# Substitutions in a minibinder against Sinobaca inosine/xanthosine triphosphatase

Target sequence: MNPSPLITVGSLNETKINAVRSVYSEALQVIGKPVEVTISEQPMSDQETRQGAIERARACSDEGNWGIGLEGGIMLVDGTLYLCSWGALADGSRVYTASGARLALPEEFLISLREGKELKDIMDDYTSRSGVSHQEGAVGVFTNGMISRTSMFSHIVQLLEGQRQHFRQQ

Starting binder sequence: SNLGNPTKEENKKVFELIMKKVKEIKEIEKEDEEDDGDEEGKKERRIKKLRLRNKIAFNLQLINLELLTEEELAELKKGVKKAF

A model of the two together, with the target as the first chain:
């Protein structure tokens, strides 16, 4: 019998680590690890967000250990600003990818983005708070708390694990 | 201003943001030409250029090309082509 794999999340962000723990048995060890990525701290496209998730997962997959990367970002669809999210799971033989929630953001944010402001500062101004991007984030704010950042990411992890289970049986 | 479309002034700010990043990439490329054998420095500059390109790509989605002068449009096209 092979021992259960160590699952390493390519981030020290507790919300992302907890999202992974929420999907796997408590018998599996889940830890976080800092990862250097080639993408910006705040990804600004669907492609950049997905790339960041993949880089984080691959960096953590080694010698029978699984790596999971989770990334939030923004993108434009037909001129409308959206929150986007991606995850990747590297299990040593494959890298699985999945996209989660997409949520329209206020049109007024486009004005601030055109002025060169970053989303984290725009969100803090919008809410009159500090550090919102590390708390409930845009998803929590714009769903009136119906969706937490943890549940947003945990849904992606479910998609990834489901894919892994399915394709492992092929 | 229209929230869905930029004013001419807002559009000019986006143009300036793009061109500033194009210039930054060019400066990094000059550093690459002068740097023999420093593989870690080359890697860091490559990543910096990639991040700048991602920001340019985003800003290109925000700009309205019809609000640029012919000279600005030509400058933008040339600069972006060189940056990528």
């Amino acid at each position: 019998m092979n021992p259960s794999p160590l699952i390493t999340v390519g981030s020290l962000n507790e919300t992302k680590i907890n999202a992974v723990r929420s999907v796997y048995s408590e018998a599996l060890q889940v830890i976080g690890k800092p990862v250097e990525v080639t993408i910006s701290e705040q990804p600004m496209s669907d492609q950049e967000t997905r790339q960041g998730a993949i880089e984080r997962a691959r960096a953590c997959s080694d010698e029978g250990n699984w790596g999971i990367g989770l990334e939030g970002g923004i993108m434009l669809v037909d001129g409308t600003l959206y929150l986007c999210s991606w995850g990747a799971l590297a299990d040593g033989s494959r890298v699985y990818t999945a996209s989660g929630a997409r949520l329209a953001l206020p049109e007024e944010f486009l004005i601030s983005l055109r002025e060169g402001k970053e989303l984290k500062d725009i969100m803090d101004d919008y809410t009159s708070r500090s550090g919102v991007s590390h708390q409930e984030g845009a998803v929590g704010v714009f769903t009136n708390g119906m969706i937490s950042r943890t549940s947003m990411f945990s849904h992606i992890v479910q998609l990834l694990e489901g894919q892994r289970q399915h394709f492992r049986q092929q | 201003s229209n929230l869905g479309n930029p004013t001419k002034e807002e559009n000019k700010k986006v143009f300036e943001l793009i061109m500033k990043k194009v210039k930054e990439i060019k400066e990094i490329e000059k550093e690459d030409e002068e740097d023999d054998g420093d593989e870690e420095g080359k890697k860091e500059r490559r990543i910096k250029k990639l991040r700048l390109r991602n920001k340019i790509a985003f800003n290109l989605q925000l700009i309205n090309l019809e609000l640029l002068t012919e000279e600005e449009l030509a400058e933008l096209k040339k600069g972006v082509k060189k940056a990528f």

Nothing here was measured experimentally; all structures and effects on binding are computational predictions.

## R51Y + F58W

This variant underperformed the starting design badly in silico, with no reliable bound arrangement. In the binder's second helix, R51 had hydrogen-bonded to the backbone of target loop residues V37, T38 and I39, while F58 sat against the target's M44, I74, L76 and L113. Tyrosine cannot reproduce arginine's array of donors, and tryptophan may have crowded the hydrophobic patch. Either could have been responsible. The starting design remained the incumbent.

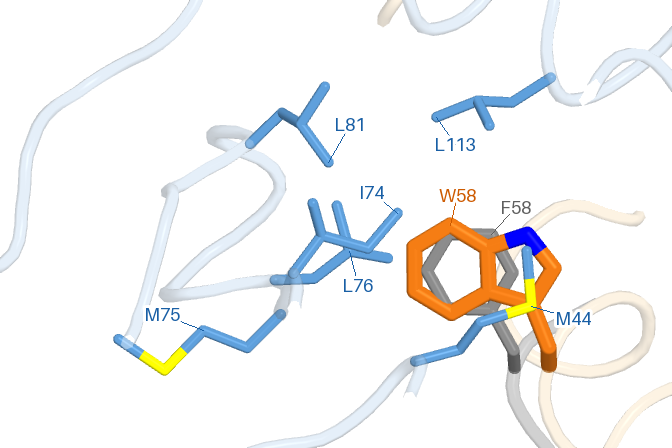
F58W near target M44, I74, L76 and L113, with the old side chain gray, the new one orange and target residues blue. Here and below, any dashes link polar atoms that lie close in one sampled model; the description keeps to bonds found in a majority of the models.

## L3A

L3A was predicted to improve binding and became the incumbent. In the binder's N-terminal loop, leucine had rested on target E107 and I111. Alanine instead contacted target L76 and made a backbone hydrogen bond to target R114, while binder E10 gained a contact with I111. The smaller side chain probably let the loop settle differently against the target.

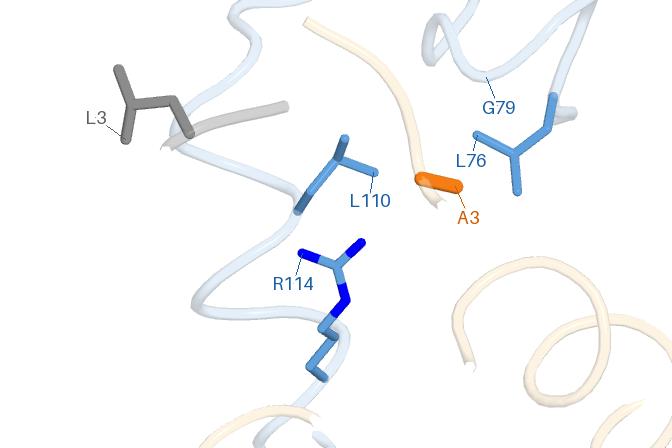
L3A near target L76, G79, L110 and R114, with the old binder laid onto the new pose.

## P6E

Predicted affinity fell sharply with P6E. The loop proline had lain against target R114, but glutamate only grazed it, despite their opposite charges. Binder A3 and L62 also lost their backbone hydrogen bonds to R114, and binder E10 left target I111. Such scattered losses suggest that proline's rigid ring had been holding the loop in shape. The L3A design remained the incumbent.

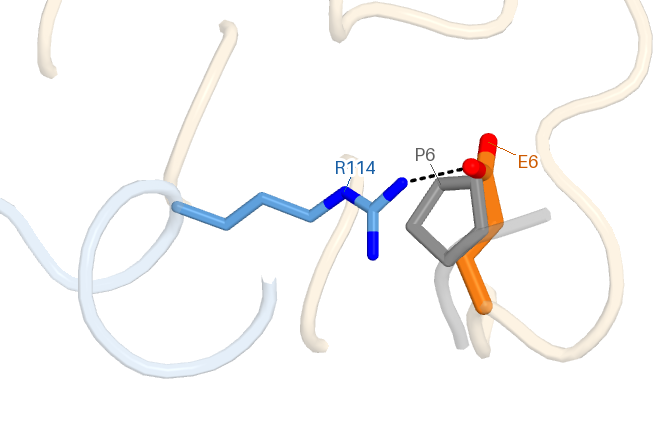
P6E beside target R114.

## K20D + R51K

By the model, this variant was far less likely to bind, and it was dropped. Binder position 20, in the first helix, had no persistent target contact as either residue. Lysine at 51 still touched target T38 and I39 but lost arginine's hydrogen bonds to the loop backbone. That suggests a positive charge cannot stand in for the guanidinium group, although K20D may also have disturbed the binder itself.

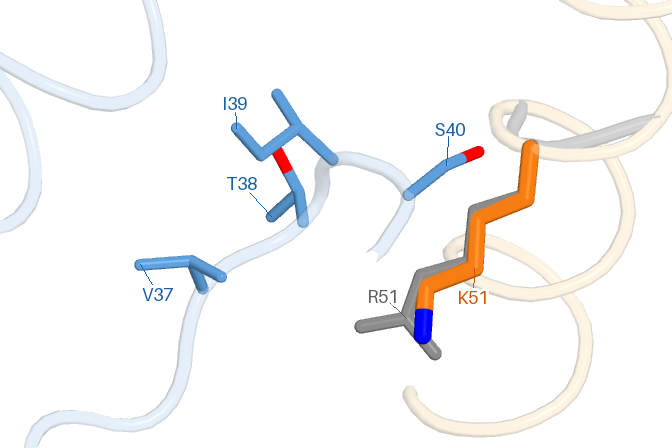
R51K beside target V37, T38, I39 and S40.

## L17I

Predicted affinity was essentially unchanged by L17I, so the incumbent kept its leucine. That residue, in the binder's first helix, had rested against target G116, whereas isoleucine only skimmed target L113 through G116. This peripheral contact apparently tolerated a differently branched side chain of the same size.

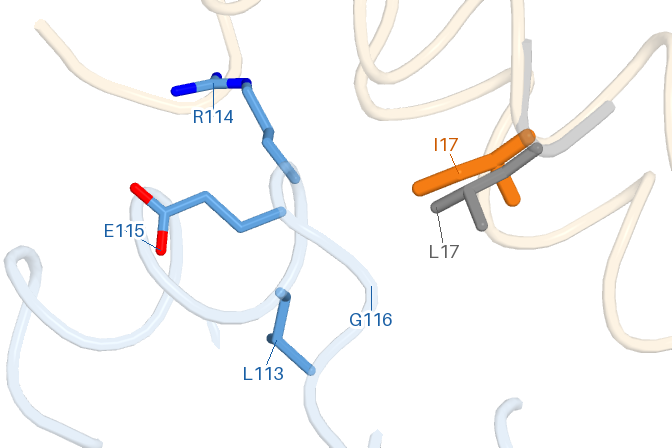
L17I beside target L113, R114, E115 and G116.

## G4K

G4K performed about as well as the incumbent in silico and was not kept. Glycine in the binder's N-terminal loop had brushed target R114, and lysine merely brushed target D78, without forming a salt bridge. Binder E10 also lost its contact with target I111. In this setting, the added charge seemed to find no firm partner.

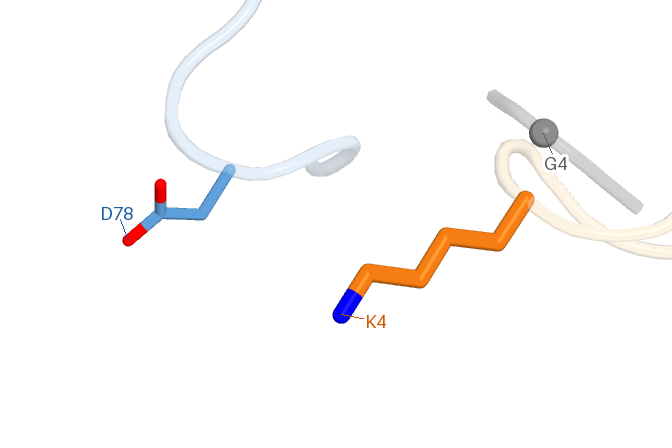
G4K near target D78.

## A3E + F58I

This pair was predicted to impair binding severely, and the model could not place the binder with confidence. Binder A3 had fitted against target L76, an awkward neighbor for a larger, charged glutamate. Isoleucine at binder position 58 remained hydrophobic but lacked the reach and flat face that phenylalanine offered target M44, I74, L76 and L113. Both explanations were plausible, and neither substitution was retained.

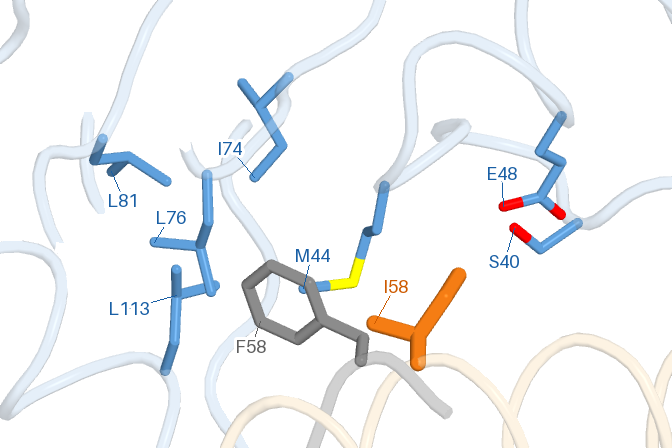
F58I near target M44, I74, L76 and L113.

## L17A + I47M

A much weaker binder was expected from L17A + I47M, which yielded no dependable complex and was discarded. Binder L17 had touched target G116, and I47, in the second helix, had touched target T38. Those modest contacts hardly explained so large an effect. Shrinking L17 may have loosened the binder's own core, but I47M could also have contributed.

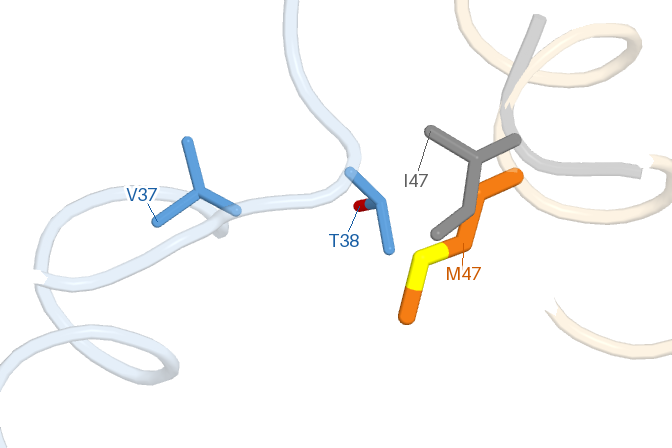
I47M beside target V37 and T38.

## L50N + N54D

Predicted affinity fell with these substitutions in the binder's second helix, leaving the incumbent in place. L50 had leaned on target T38, a contact that asparagine did not maintain. N54 had hydrogen-bonded to target E48, but aspartate gave up the amide donor and put a negative charge beside that glutamate. Repulsion and lost packing could each have played a part.

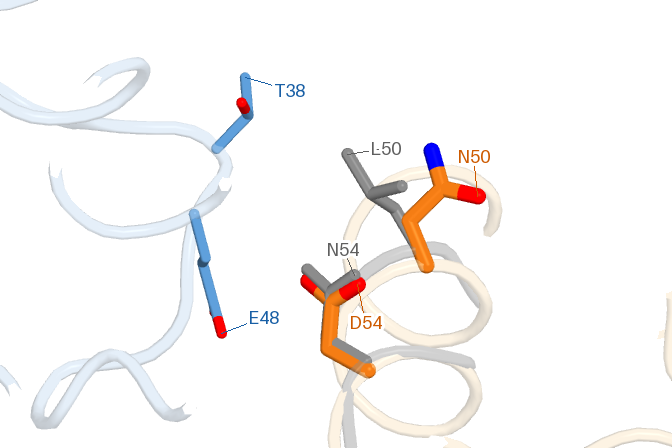
L50N + N54D near target T38 and E48.

## L17F + L62G

The variant fell far short of the incumbent in silico, produced no convincing docked structure and was set aside. Binder L62 had contacted target L76, L113 and R114, with a backbone hydrogen bond to R114. Glycine removed that hydrophobic side chain and may have frayed the second helix. Phenylalanine at binder position 17 could also have been too bulky beside target G116.

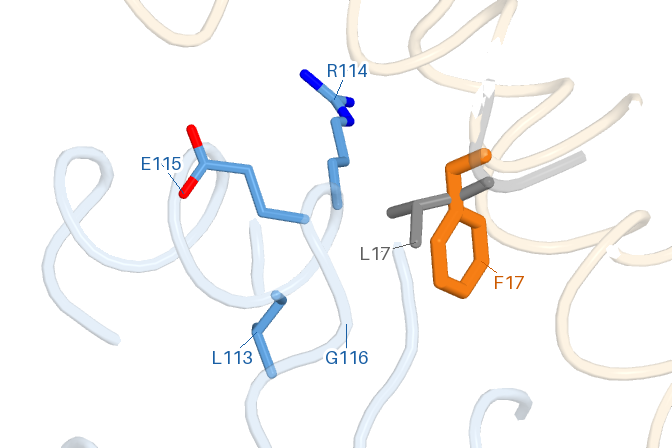
L17F beside target L113, R114, E115 and G116.

## F58M

On its own, F58M was predicted to impair binding greatly, so phenylalanine stayed. Methionine still reached target M44 and L76 but no longer I74 or L113. Binder G4 gained a backbone hydrogen bond to target R114, but binder E10 left target I111, L17 left target G116, and K13 lost its salt bridge to target E115. A broad, rigid ring at 58 apparently filled the patch and steadied the wider interface better than a flexible chain.

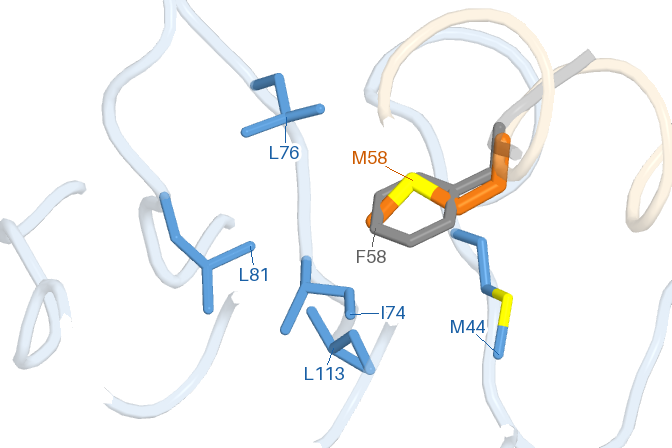
F58M near target M44, I74, L76 and L113.

## R51E + F58W

The model rated this variant much less likely to bind and settled on no trustworthy complex. Glutamate at binder position 51 could not donate the hydrogen bonds that arginine had made to the backbone of target V37, T38 and I39. Tryptophan again replaced F58 at the hydrophobic patch, but because R51 changed both times, its own effect remained unknown. The L3A design was still the incumbent.

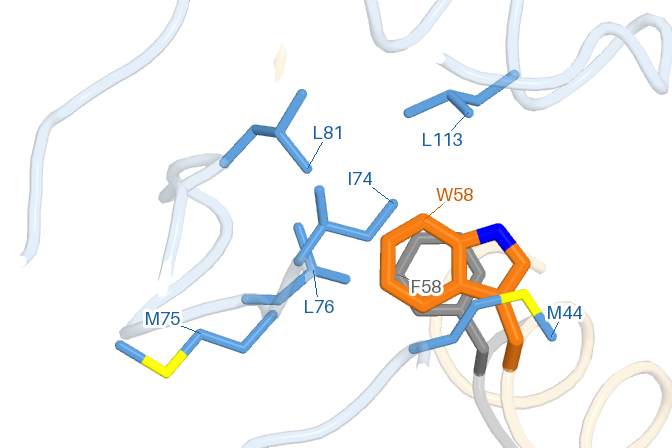
F58W near target M44, I74, L76 and L113.

## L17I + N59M

Together, L17I + N59M outperformed the incumbent in silico, and both were carried forward. In the binder's second helix, N59 had made no lasting target contact, whereas methionine lay against target R114, plausibly along the nonpolar part of its side chain. Binder K55 also gained a contact with target M44. I17 only skirted target R114, E115 and G116. Since L17I alone had been neutral, N59M was the likelier source of the gain.

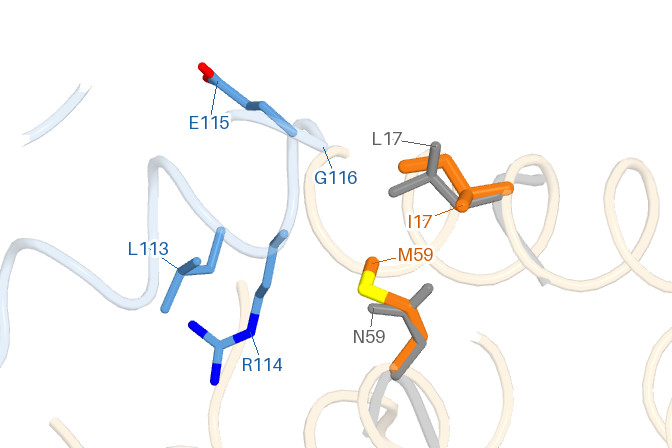
L17I + N59M beside target L113, R114, E115 and G116.

## G4K + N5I

Predicted affinity rose with G4K + N5I, and this variant became the incumbent. Where glycine had only grazed target R114, binder K4 lay against target G79, T80 and E107. It formed a hydrogen bond to T80, a salt bridge to E107 and a backbone hydrogen bond to R114. Binder position 5 stayed in glancing contact with R114.

G4K alone had made no difference in the earlier background. Branched isoleucine may have restricted the loop so that lysine reached its partners, although the intervening L17I + N59M could also have mattered.

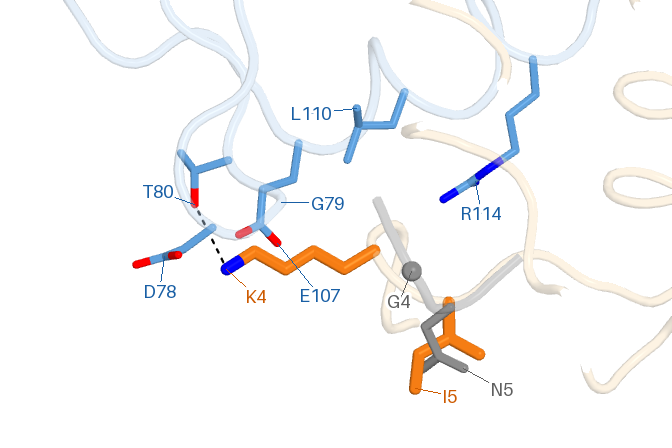
G4K + N5I near target G79, T80, E107 and R114, with the old binder laid onto the new pose.

## V14W

V14W was expected to be a far weaker binder, with no credible binding mode, and was rejected. Valine in the binder's first helix had sat against target R114, as did binder P6, M59 and L62. Tryptophan can stack well on arginine, but there was probably no room for its large ring in this crowded spot.

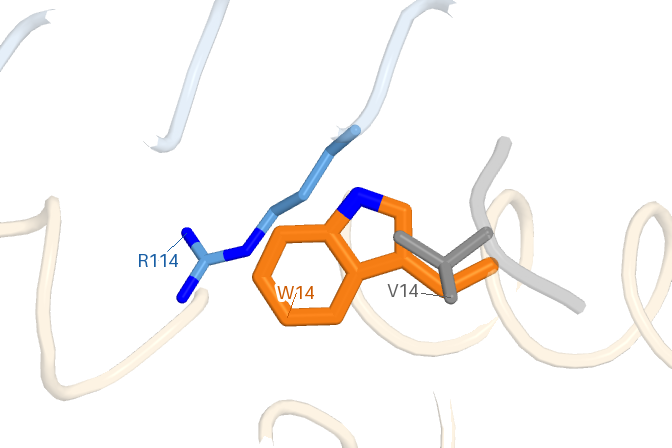
V14W beside target R114.

## P6V + M59N

Predicted affinity dropped steeply with P6V + M59N, and the model found no well-defined complex. Both original binder residues had contacted target R114. Valine removed proline's backbone constraint, while asparagine undid the hydrophobic substitution at 59. Earlier designs had docked with N59, which cast more suspicion on P6V, though this variant could not separate them. The incumbent kept P6 and M59.

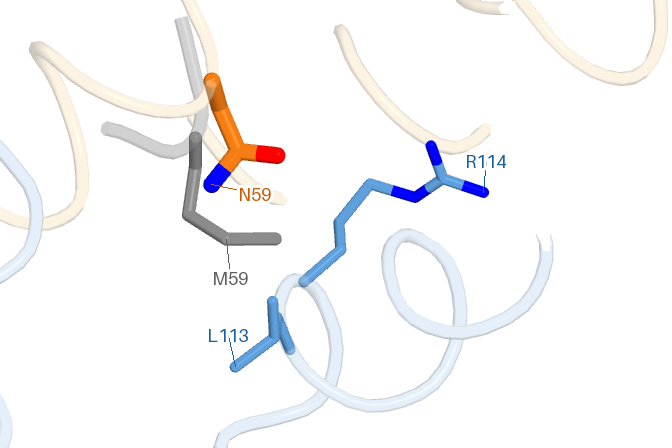
M59N beside target L113 and R114.

## K13Q + I17V

This variant underperformed in silico and was not adopted. In the binder's first helix, K13 had formed a salt bridge with target E115, whereas neutral glutamine only brushed R114 and E115. Valine at 17 kept faint contact with the same target residues but no longer reached G116. Binder K55 gained a salt bridge to target E118, evidently without compensating. The lost K13 charge pair was a plausible cause, though the smaller side chain at 17 may have contributed.

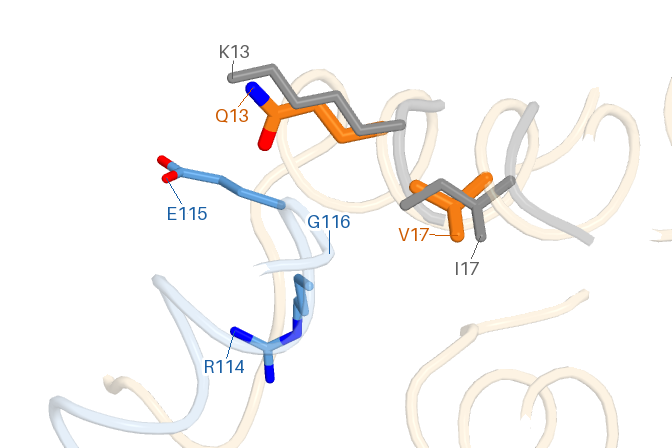
K13Q + I17V beside target R114, E115 and G116.

## The final design

The best design overall carried L3A + G4K + N5I + L17I + N59M. It far outperformed the starting design in silico and had a confidently modelled interface.

Final binder sequence: SNAKIPTKEENKKVFEIIMKKVKEIKEIEKEDEEDDGDEEGKKERRIKKLRLRNKIAFMLQLINLELLTEEELAELKKGVKKAF

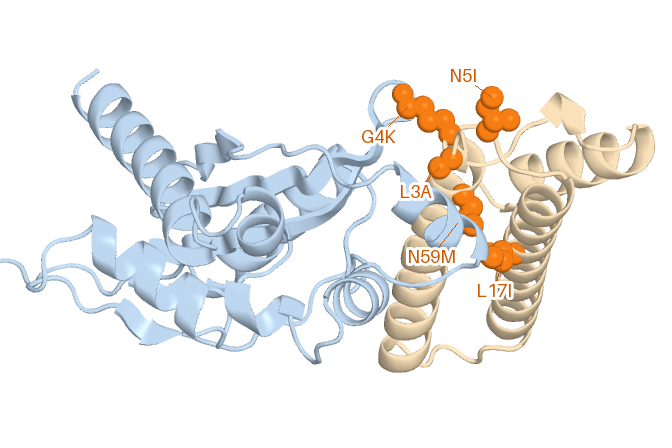
The final complex, with the target pale blue, the binder pale orange and side chains that differ from the start shown as orange spheres.

## What the predictions favor for this target

The predictions favored phenylalanine at binder position 58, covering target M44, I74, L76 and L113, with L62 extending the hydrophobic contact. Target R114 was best surrounded by binder P6, a compact V14, M59 and L62. In the binder's N-terminal loop, a small residue at 3 was preferred, and K4 paired with target T80 and E107 in the design that also carried I5, I17 and M59.

Around those contacts, the favored polar residues were binder R51 for the backbone of the target's V37 to I39 loop, a neutral donor at 54 for target E48, and lysine at 13 for target E115. Each was replaced only alongside another substitution, so its individual importance was less certain. Binder position 17 accepted leucine or isoleucine.

The clearest things to avoid, each tested alone, were methionine in place of the ring at 58, tryptophan at 14 and glutamate in place of P6. Paired substitutions also argued against replacing R51, stripping the side chain from L62 or putting a negative charge next to target E48.